Minibinder variants against an Asp23/Gls24 family envelope stress response protein from Pseudonocardia

Target sequence: MTDPRPEHPDHLSVPLADAVRGCPGVVDLHGGPFGTVATHLPGRRVVGVRLGVDPGSAEWTGADDRRSTHVDVHVVGRHPHPIAEIADQVRAAVRGVIPDAGITVTVEDYR

Starting binder, 79 residues: SLVELAFRVAAERAGLEERDKRIILVTVWFLPNLGVDLFRVKLFNKKEGRYVFVYILKDKNGNYREISKEEMMRILRMN

In silico complex, binder last:
Amino acid sequence: MTDPRPEHPDHLSVPLADAVRGCPGVVDLHGGPFGTVATHLPGRRVVGVRLGVDPGSAEWTGADDRRSTHVDVHVVGRHPHPIAEIADQVRAAVRGVIPDAGITVTVEDYR
Amino acid sequence: SLVELAFRVAAERAGLEERDKRIILVTVWFLPNLGVDLFRVKLFNKKEGRYVFVYILKDKNGNYREISKEEMMRILRMN
């Protein structure tokens, strides 16, 4: 039986990653150049999704009016999808999970 | 396009021909309250062996223009 309360933001990383993997322009999630972009859950690690705030950008992403969640997603883009289109697909996928999320997308590689 | 603008700016500012650089990664910030998207394009300058950053704004009409690093940080701080 699942917890009936709204889940802790970190648990949303699982449906977020699944949604991002479904984007036509996304080959896969990417852990960043040092493998450090991830959400850590009990007994598992969700690569390429970071919830809350980017350590370098948390307070300055206020374009999203200080809603509860910011999502930072790193992906491998699929050639020949335009990079801006890939980013839009990821935004839409994230918004399908968390409708009011602030979103930053990094395309780390393109193949 | 985004990539064409980024290459053009890098060539003009750094004195680089298009073949001397390649895109490493792109970070996108979506700012719906301002009606803009911001792009930070990281390029590698093959000739000098160093990175170059180009900062680009997409307005609500879909038009891309180059902005300075200072302007991007200013926009991000306000939001």

The site centered on a target strand, I103 to V107, followed by E108. Near it lay a target helix bearing I83, A84, A87, D88 and R91, and a helical stretch around target W60. The binder's first strand paired with the target strand through backbone hydrogen bonds, while its second helix reached target W60. All structures and binding outcomes described here were predicted by computation, and none was measured. Each variant was made from the best design so far, called the baseline, and compared with it. Substitutions always refer to the binder.

V26I changed a first-strand valine that rested on target I83 and shared a backbone hydrogen bond with target V107. The variant scored far below the starting design. No reliable binding pose emerged, possibly because the extra methyl group was hard to fit beside the paired strands.

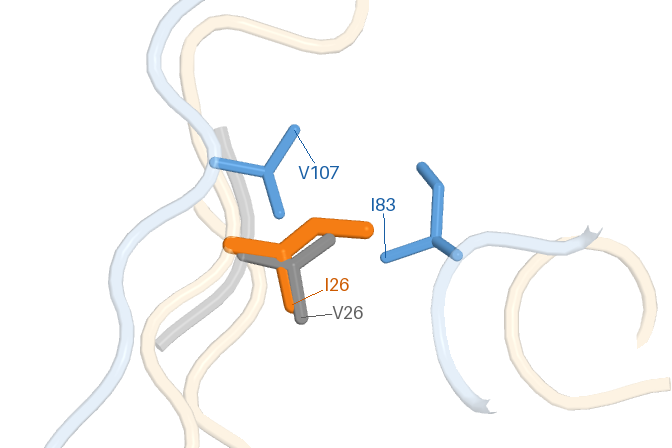
V26I beside target I83 and V107, with the old side chain in gray, the new one in orange and target residues in blue. Throughout, dashed lines are the polar contacts of just the one model drawn; the text counts only contacts that most of the models share.

N79F replaced the binder's C-terminal asparagine, which lay against target A63. The calculation disfavored it. The phenylalanine found no lasting partner on the target, so it probably added hydrophobic surface with nowhere to bury it.

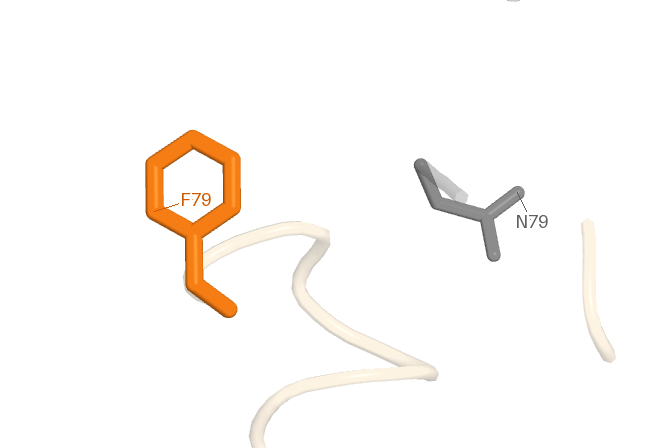
N79F, with the old binder laid onto the new pose and no target residue near enough to draw.

I24F put an aromatic ring at a first-strand position that only grazed target E108. This variant scored about level with the baseline and was not kept. The ring brushed target V107 and E108, the pose shifted, and binder W29 lost its packing against target W60. The larger side chain appeared to rearrange the interface without net benefit.

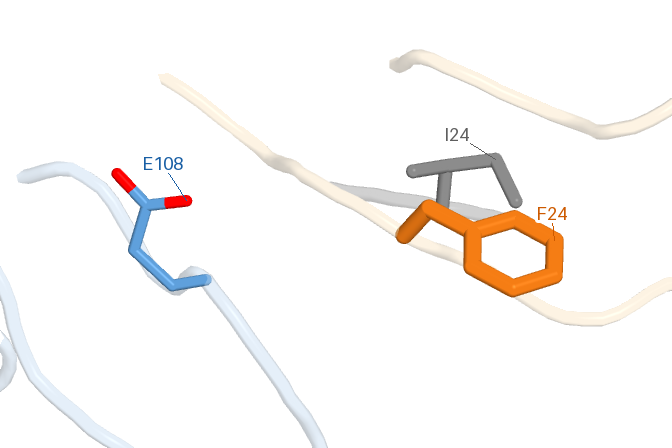
I24F near target E108.

F30E exchanged a first-strand phenylalanine, nestled among target A87, R91, I103 and V105, for an acid. It was a much poorer predicted binder, and the complex could not be modelled with confidence. Glutamate might in principle pair with target R91, but covering the nonpolar surface between helix and strand seemed to matter more.

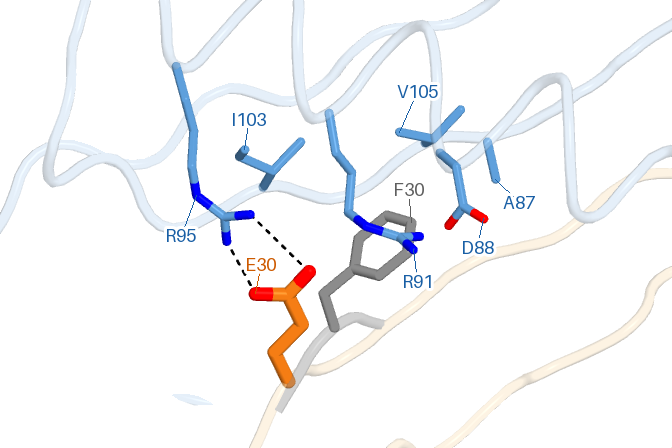
F30E among target A87, D88, R91, R95, I103 and V105.

N79L placed an aliphatic side chain at the C-terminus, where asparagine had touched target A63. It scored below the baseline. Leucine made only glancing contact with target A58 and, like phenylalanine, apparently found no pocket to make up for the lost contact.

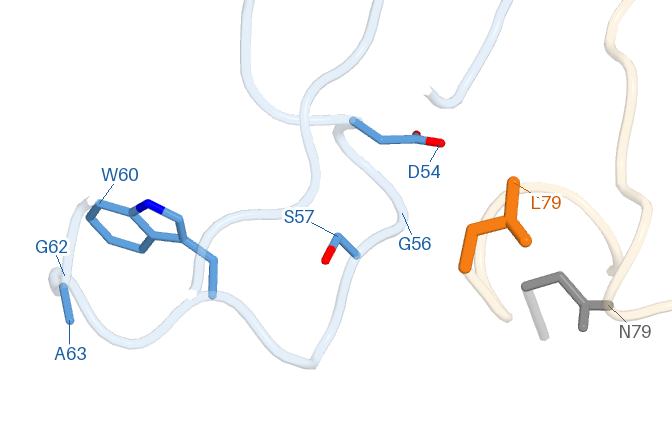
N79L with target D54, G56, S57, W60, G62 and A63.

V28E altered a first-strand valine that packed against target A87 and hydrogen-bonded to target V105, backbone to backbone. The substitution was strongly disfavored and left no dependable pose. A likely cause was the cost of burying a carboxylate against a nonpolar patch, with the acidic target D88 nearby.

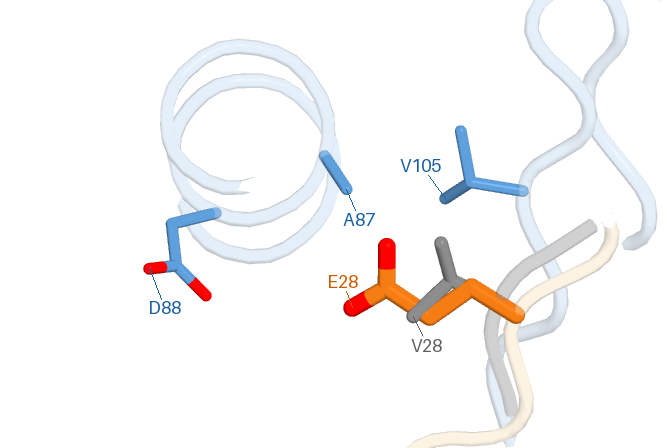
V28E laid onto the earlier design's pose, with target A87, D88 and V105.

W29Q removed the first-strand indole that lay against target W60 and T104. The result was a poorer predicted binder. Glutamine still touched target W60 and formed a hydrogen bond to its backbone, but no longer packed on target T104. The new bond probably did not repay the loss of the broad ring surface.

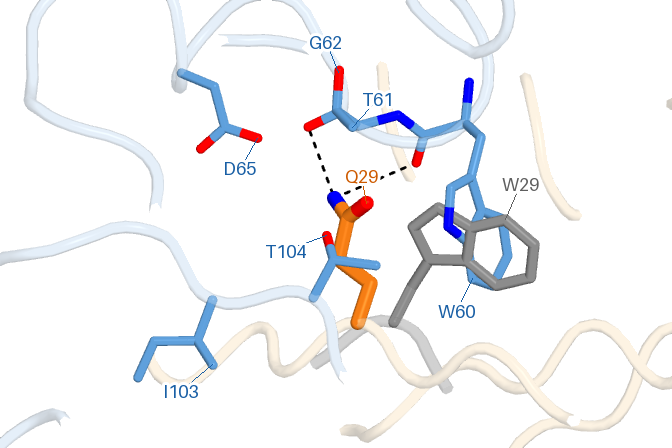
W29Q with target W60, T61, G62, D65, I103 and T104.

Y64F took the hydroxyl off a tyrosine in the binder's fourth strand that just skimmed target A84. This variant fell far below the baseline and could not be placed confidently on the target. So slight a contact did not explain the loss, although the hydroxyl may have supported the binder's own structure.

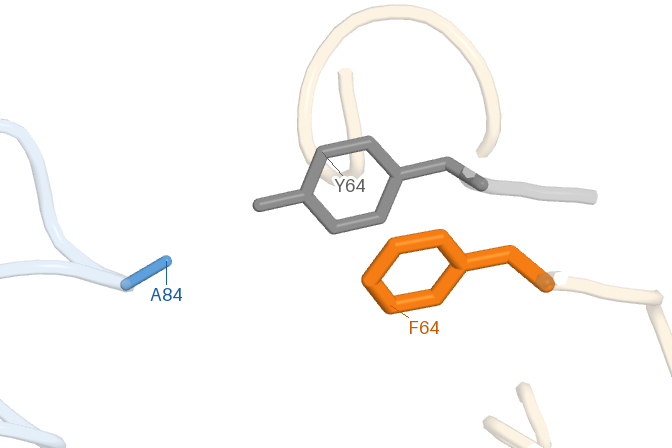
Y64F near target A84.

Y64H gave the same position, at the fringe of target A84, a smaller polar ring. The calculation strongly disfavored it, and the pose was again uncertain. Neither a plain ring nor a shorter one able to hydrogen-bond stood in for tyrosine, suggesting that both its reach and its hydroxyl mattered.

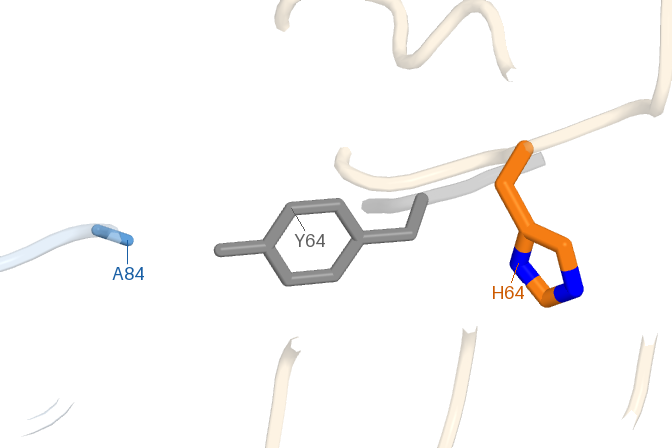
Y64H near target A84.

L76N changed a leucine in the binder's second helix that leaned on target W60. Predicted binding was essentially unchanged, and the starting design remained the baseline. Asparagine hardly reached the tryptophan, which implied that the leucine's packing had contributed little.

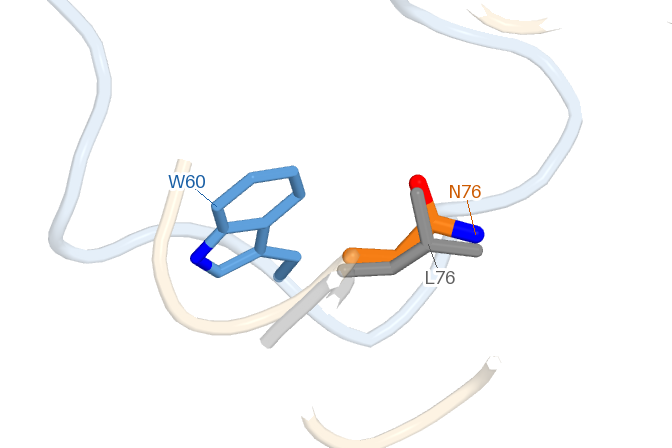
L76N beside target W60.

N79Y swapped the terminal asparagine next to target A63 for tyrosine. It was disfavored by the calculation. The pose moved, and the tyrosine packed against target S57, with a hydrogen bond between their backbones. These contacts apparently did not compensate for leaving the original arrangement, and each larger, more hydrophobic replacement here had scored below asparagine.

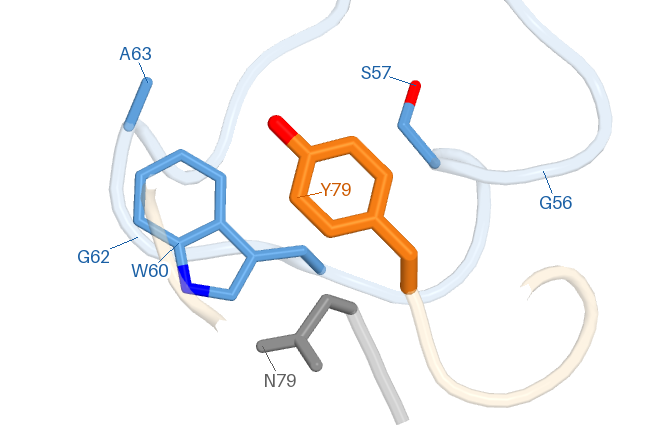
N79Y with target G56, S57, W60, G62 and A63.

F30Y added a hydroxyl to the ring seated among target A87, R91, I103 and V105. The variant was a far poorer predicted binder, with no trustworthy pose. Together with F30E, this suggested a snug nonpolar site with little tolerance for a polar group, even on an otherwise identical ring.

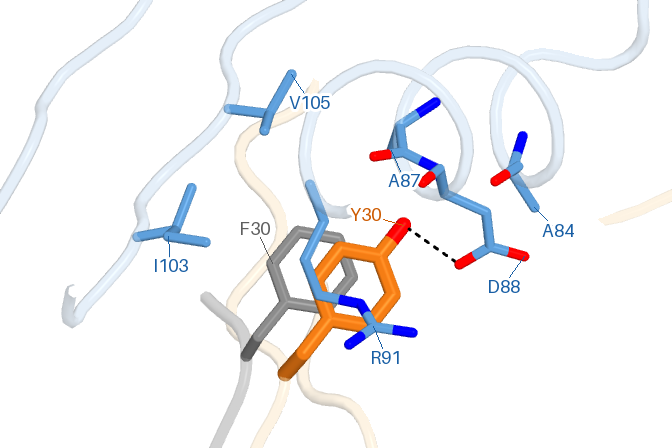
F30Y among target A84, A87, D88, R91, I103 and V105.

L76H put an imidazole in place of the helix leucine that touched target W60. It scored far above the starting design and became the baseline. Histidine kept the packing on target W60, while binder W29 gained a hydrogen bond to target D54 and binder R40 a salt bridge to target E59. The benefit may have come from a better fit against the tryptophan, which let the surrounding polar groups meet.

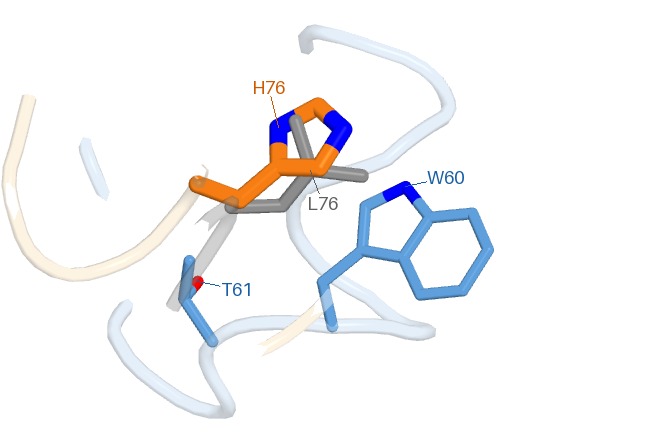
L76H beside target W60 and T61.

H76M replaced that histidine, packed on target W60, with a flexible thioether side chain. The calculation rated the two about equally, and histidine was retained. Methionine lay against both target G56 and W60, so a ring was evidently not required. Histidine and methionine may both conform to this surface better than leucine or asparagine, which have less reach.

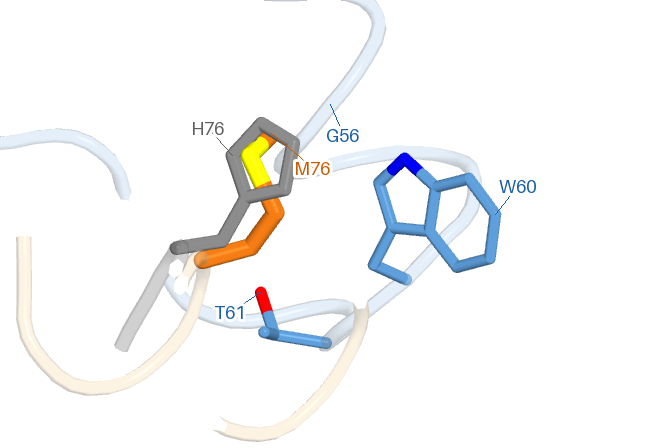
H76M with target G56, W60 and T61.

V26L, made on the L76H baseline, lengthened the side chain facing target I83 at the position paired with target V107. It scored below the baseline. Both local contacts survived, and binder F30 gained packing on target V105, but binder L25 lost its contact with target E108. The added bulk probably nudged the strand out of its preferred seating.

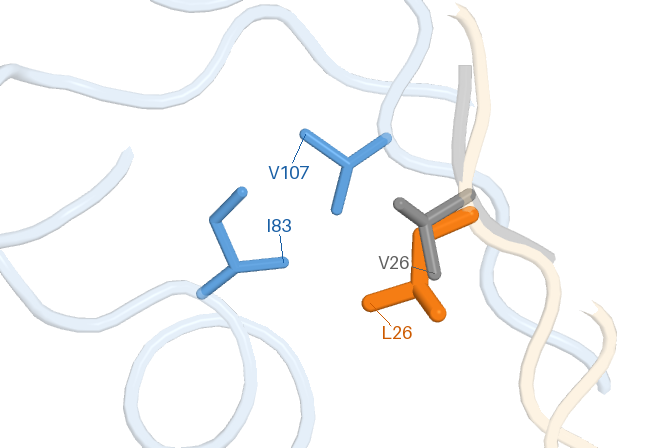
V26L beside target I83 and V107.

V26I was then repeated with H76 present, again replacing the valine that met target I83 and V107. It was a poorer predicted binder than the baseline. This time a pose held, with the same packing and backbone bond as valine, so the contacts did not account for the decline. A tight limit on size would fit every result at this position, and the improved region around target W60 may have softened the penalty.

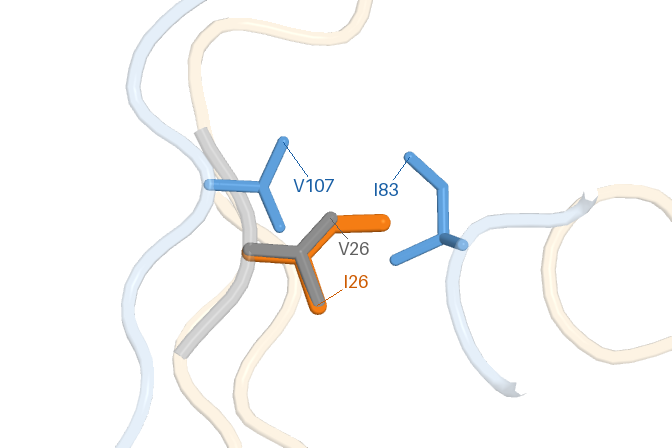
V26I in the L76H background, beside target I83 and V107.

V28F introduced a large ring where valine sat on target A87 and paired with target V105. The calculation placed it far below the baseline and gave no convincing complex. Since glutamate had fared similarly, the position seemed to need a side chain that was small as well as nonpolar. A phenyl ring could have pushed the paired strands apart.

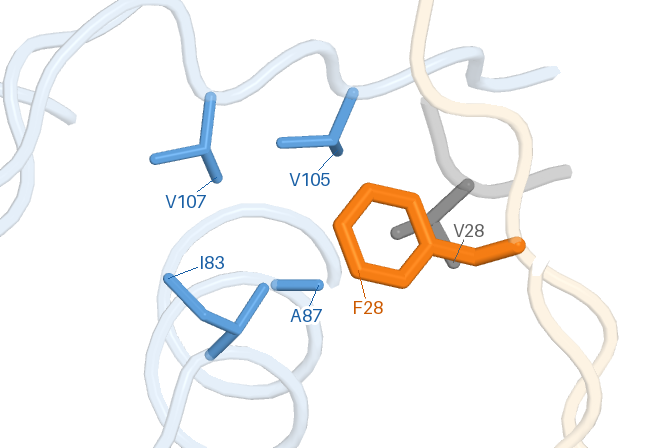
V28F with target I83, A87, V105 and V107.

L25N put an amide in place of a first-strand leucine lying across target T106 and E108. The variant was a better predicted binder and was carried forward as the baseline. Asparagine preserved both contacts and added a hydrogen bond to target E108. A hydrogen-bond donor probably suited this polar face of the target better than a hydrocarbon did.

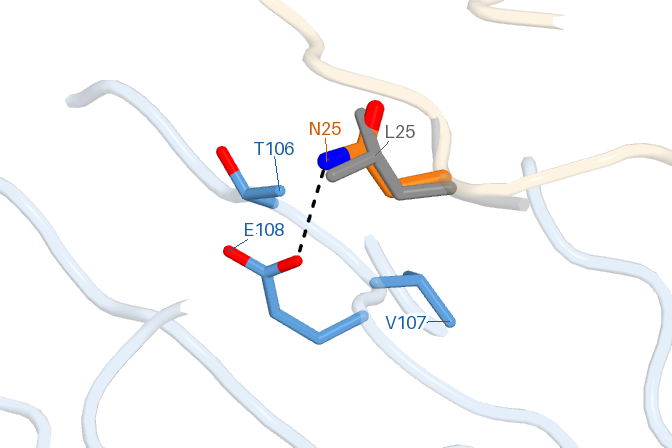
L25N with target T106, V107 and E108.

N33K added a positive charge in a binder loop, at a position with no persistent target contact. It scored about the same as the baseline and was not adopted. Lysine did not engage the target either, which likely explained the indifference.

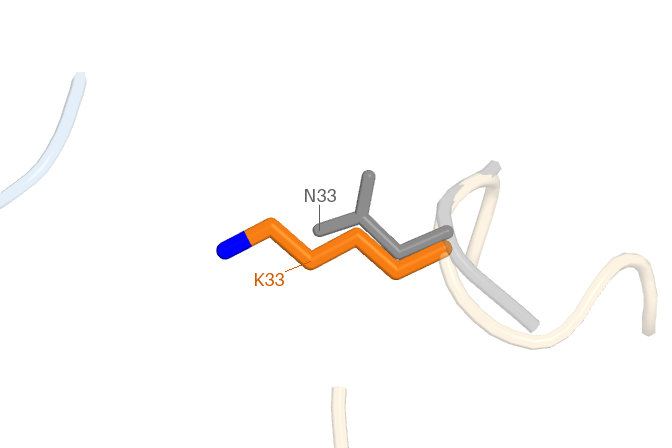
N33K, with no target residue near enough to draw.

The best design overall was L25N+L76H, a far better predicted binder than the start, with a confidently modelled interface. Its sequence: SLVELAFRVAAERAGLEERDKRIINVTVWFLPNLGVDLFRVKLFNKKEGRYVFVYILKDKNGNYREISKEEMMRIHRMN

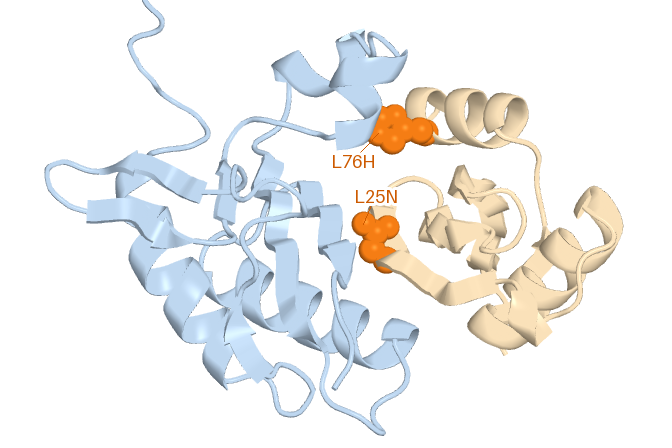
The whole final complex, with the target in pale blue, the binder in pale orange and the side chains from L25N+L76H as orange spheres.

Taken together, the predictions favored a binder that paired a strand with target I103 to V107. In the final model, binder V26, V28 and F30 made backbone hydrogen bonds to target V107, V105 and I103, respectively. Their side chains faced the target helix, where the preference was for closely sized nonpolar groups: valine against target I83, valine against target A87, and phenylalanine among target A87, R91 and I103. Binder F39 added packing on target A84. On the strand's other face, the favored design met polar with polar, binder N25 bonding to target E108 and binder T27, which was never varied, to target T106.

Around target W60, the predictions favored a broad aromatic at binder position 29 and histidine or methionine at binder position 76. In the final model, binder W29, M72, M73 and H76 all packed against that tryptophan, and W29 and H76 also hydrogen-bonded to target D54. The changes to avoid in the binder, according to the calculation, were extra bulk at 26 or 28, an acid at 28 or 30, a hydroxyl on the ring at 30, loss of the indole at 29, large hydrophobic residues at 79, and replacement of Y64, despite how little it touched the target.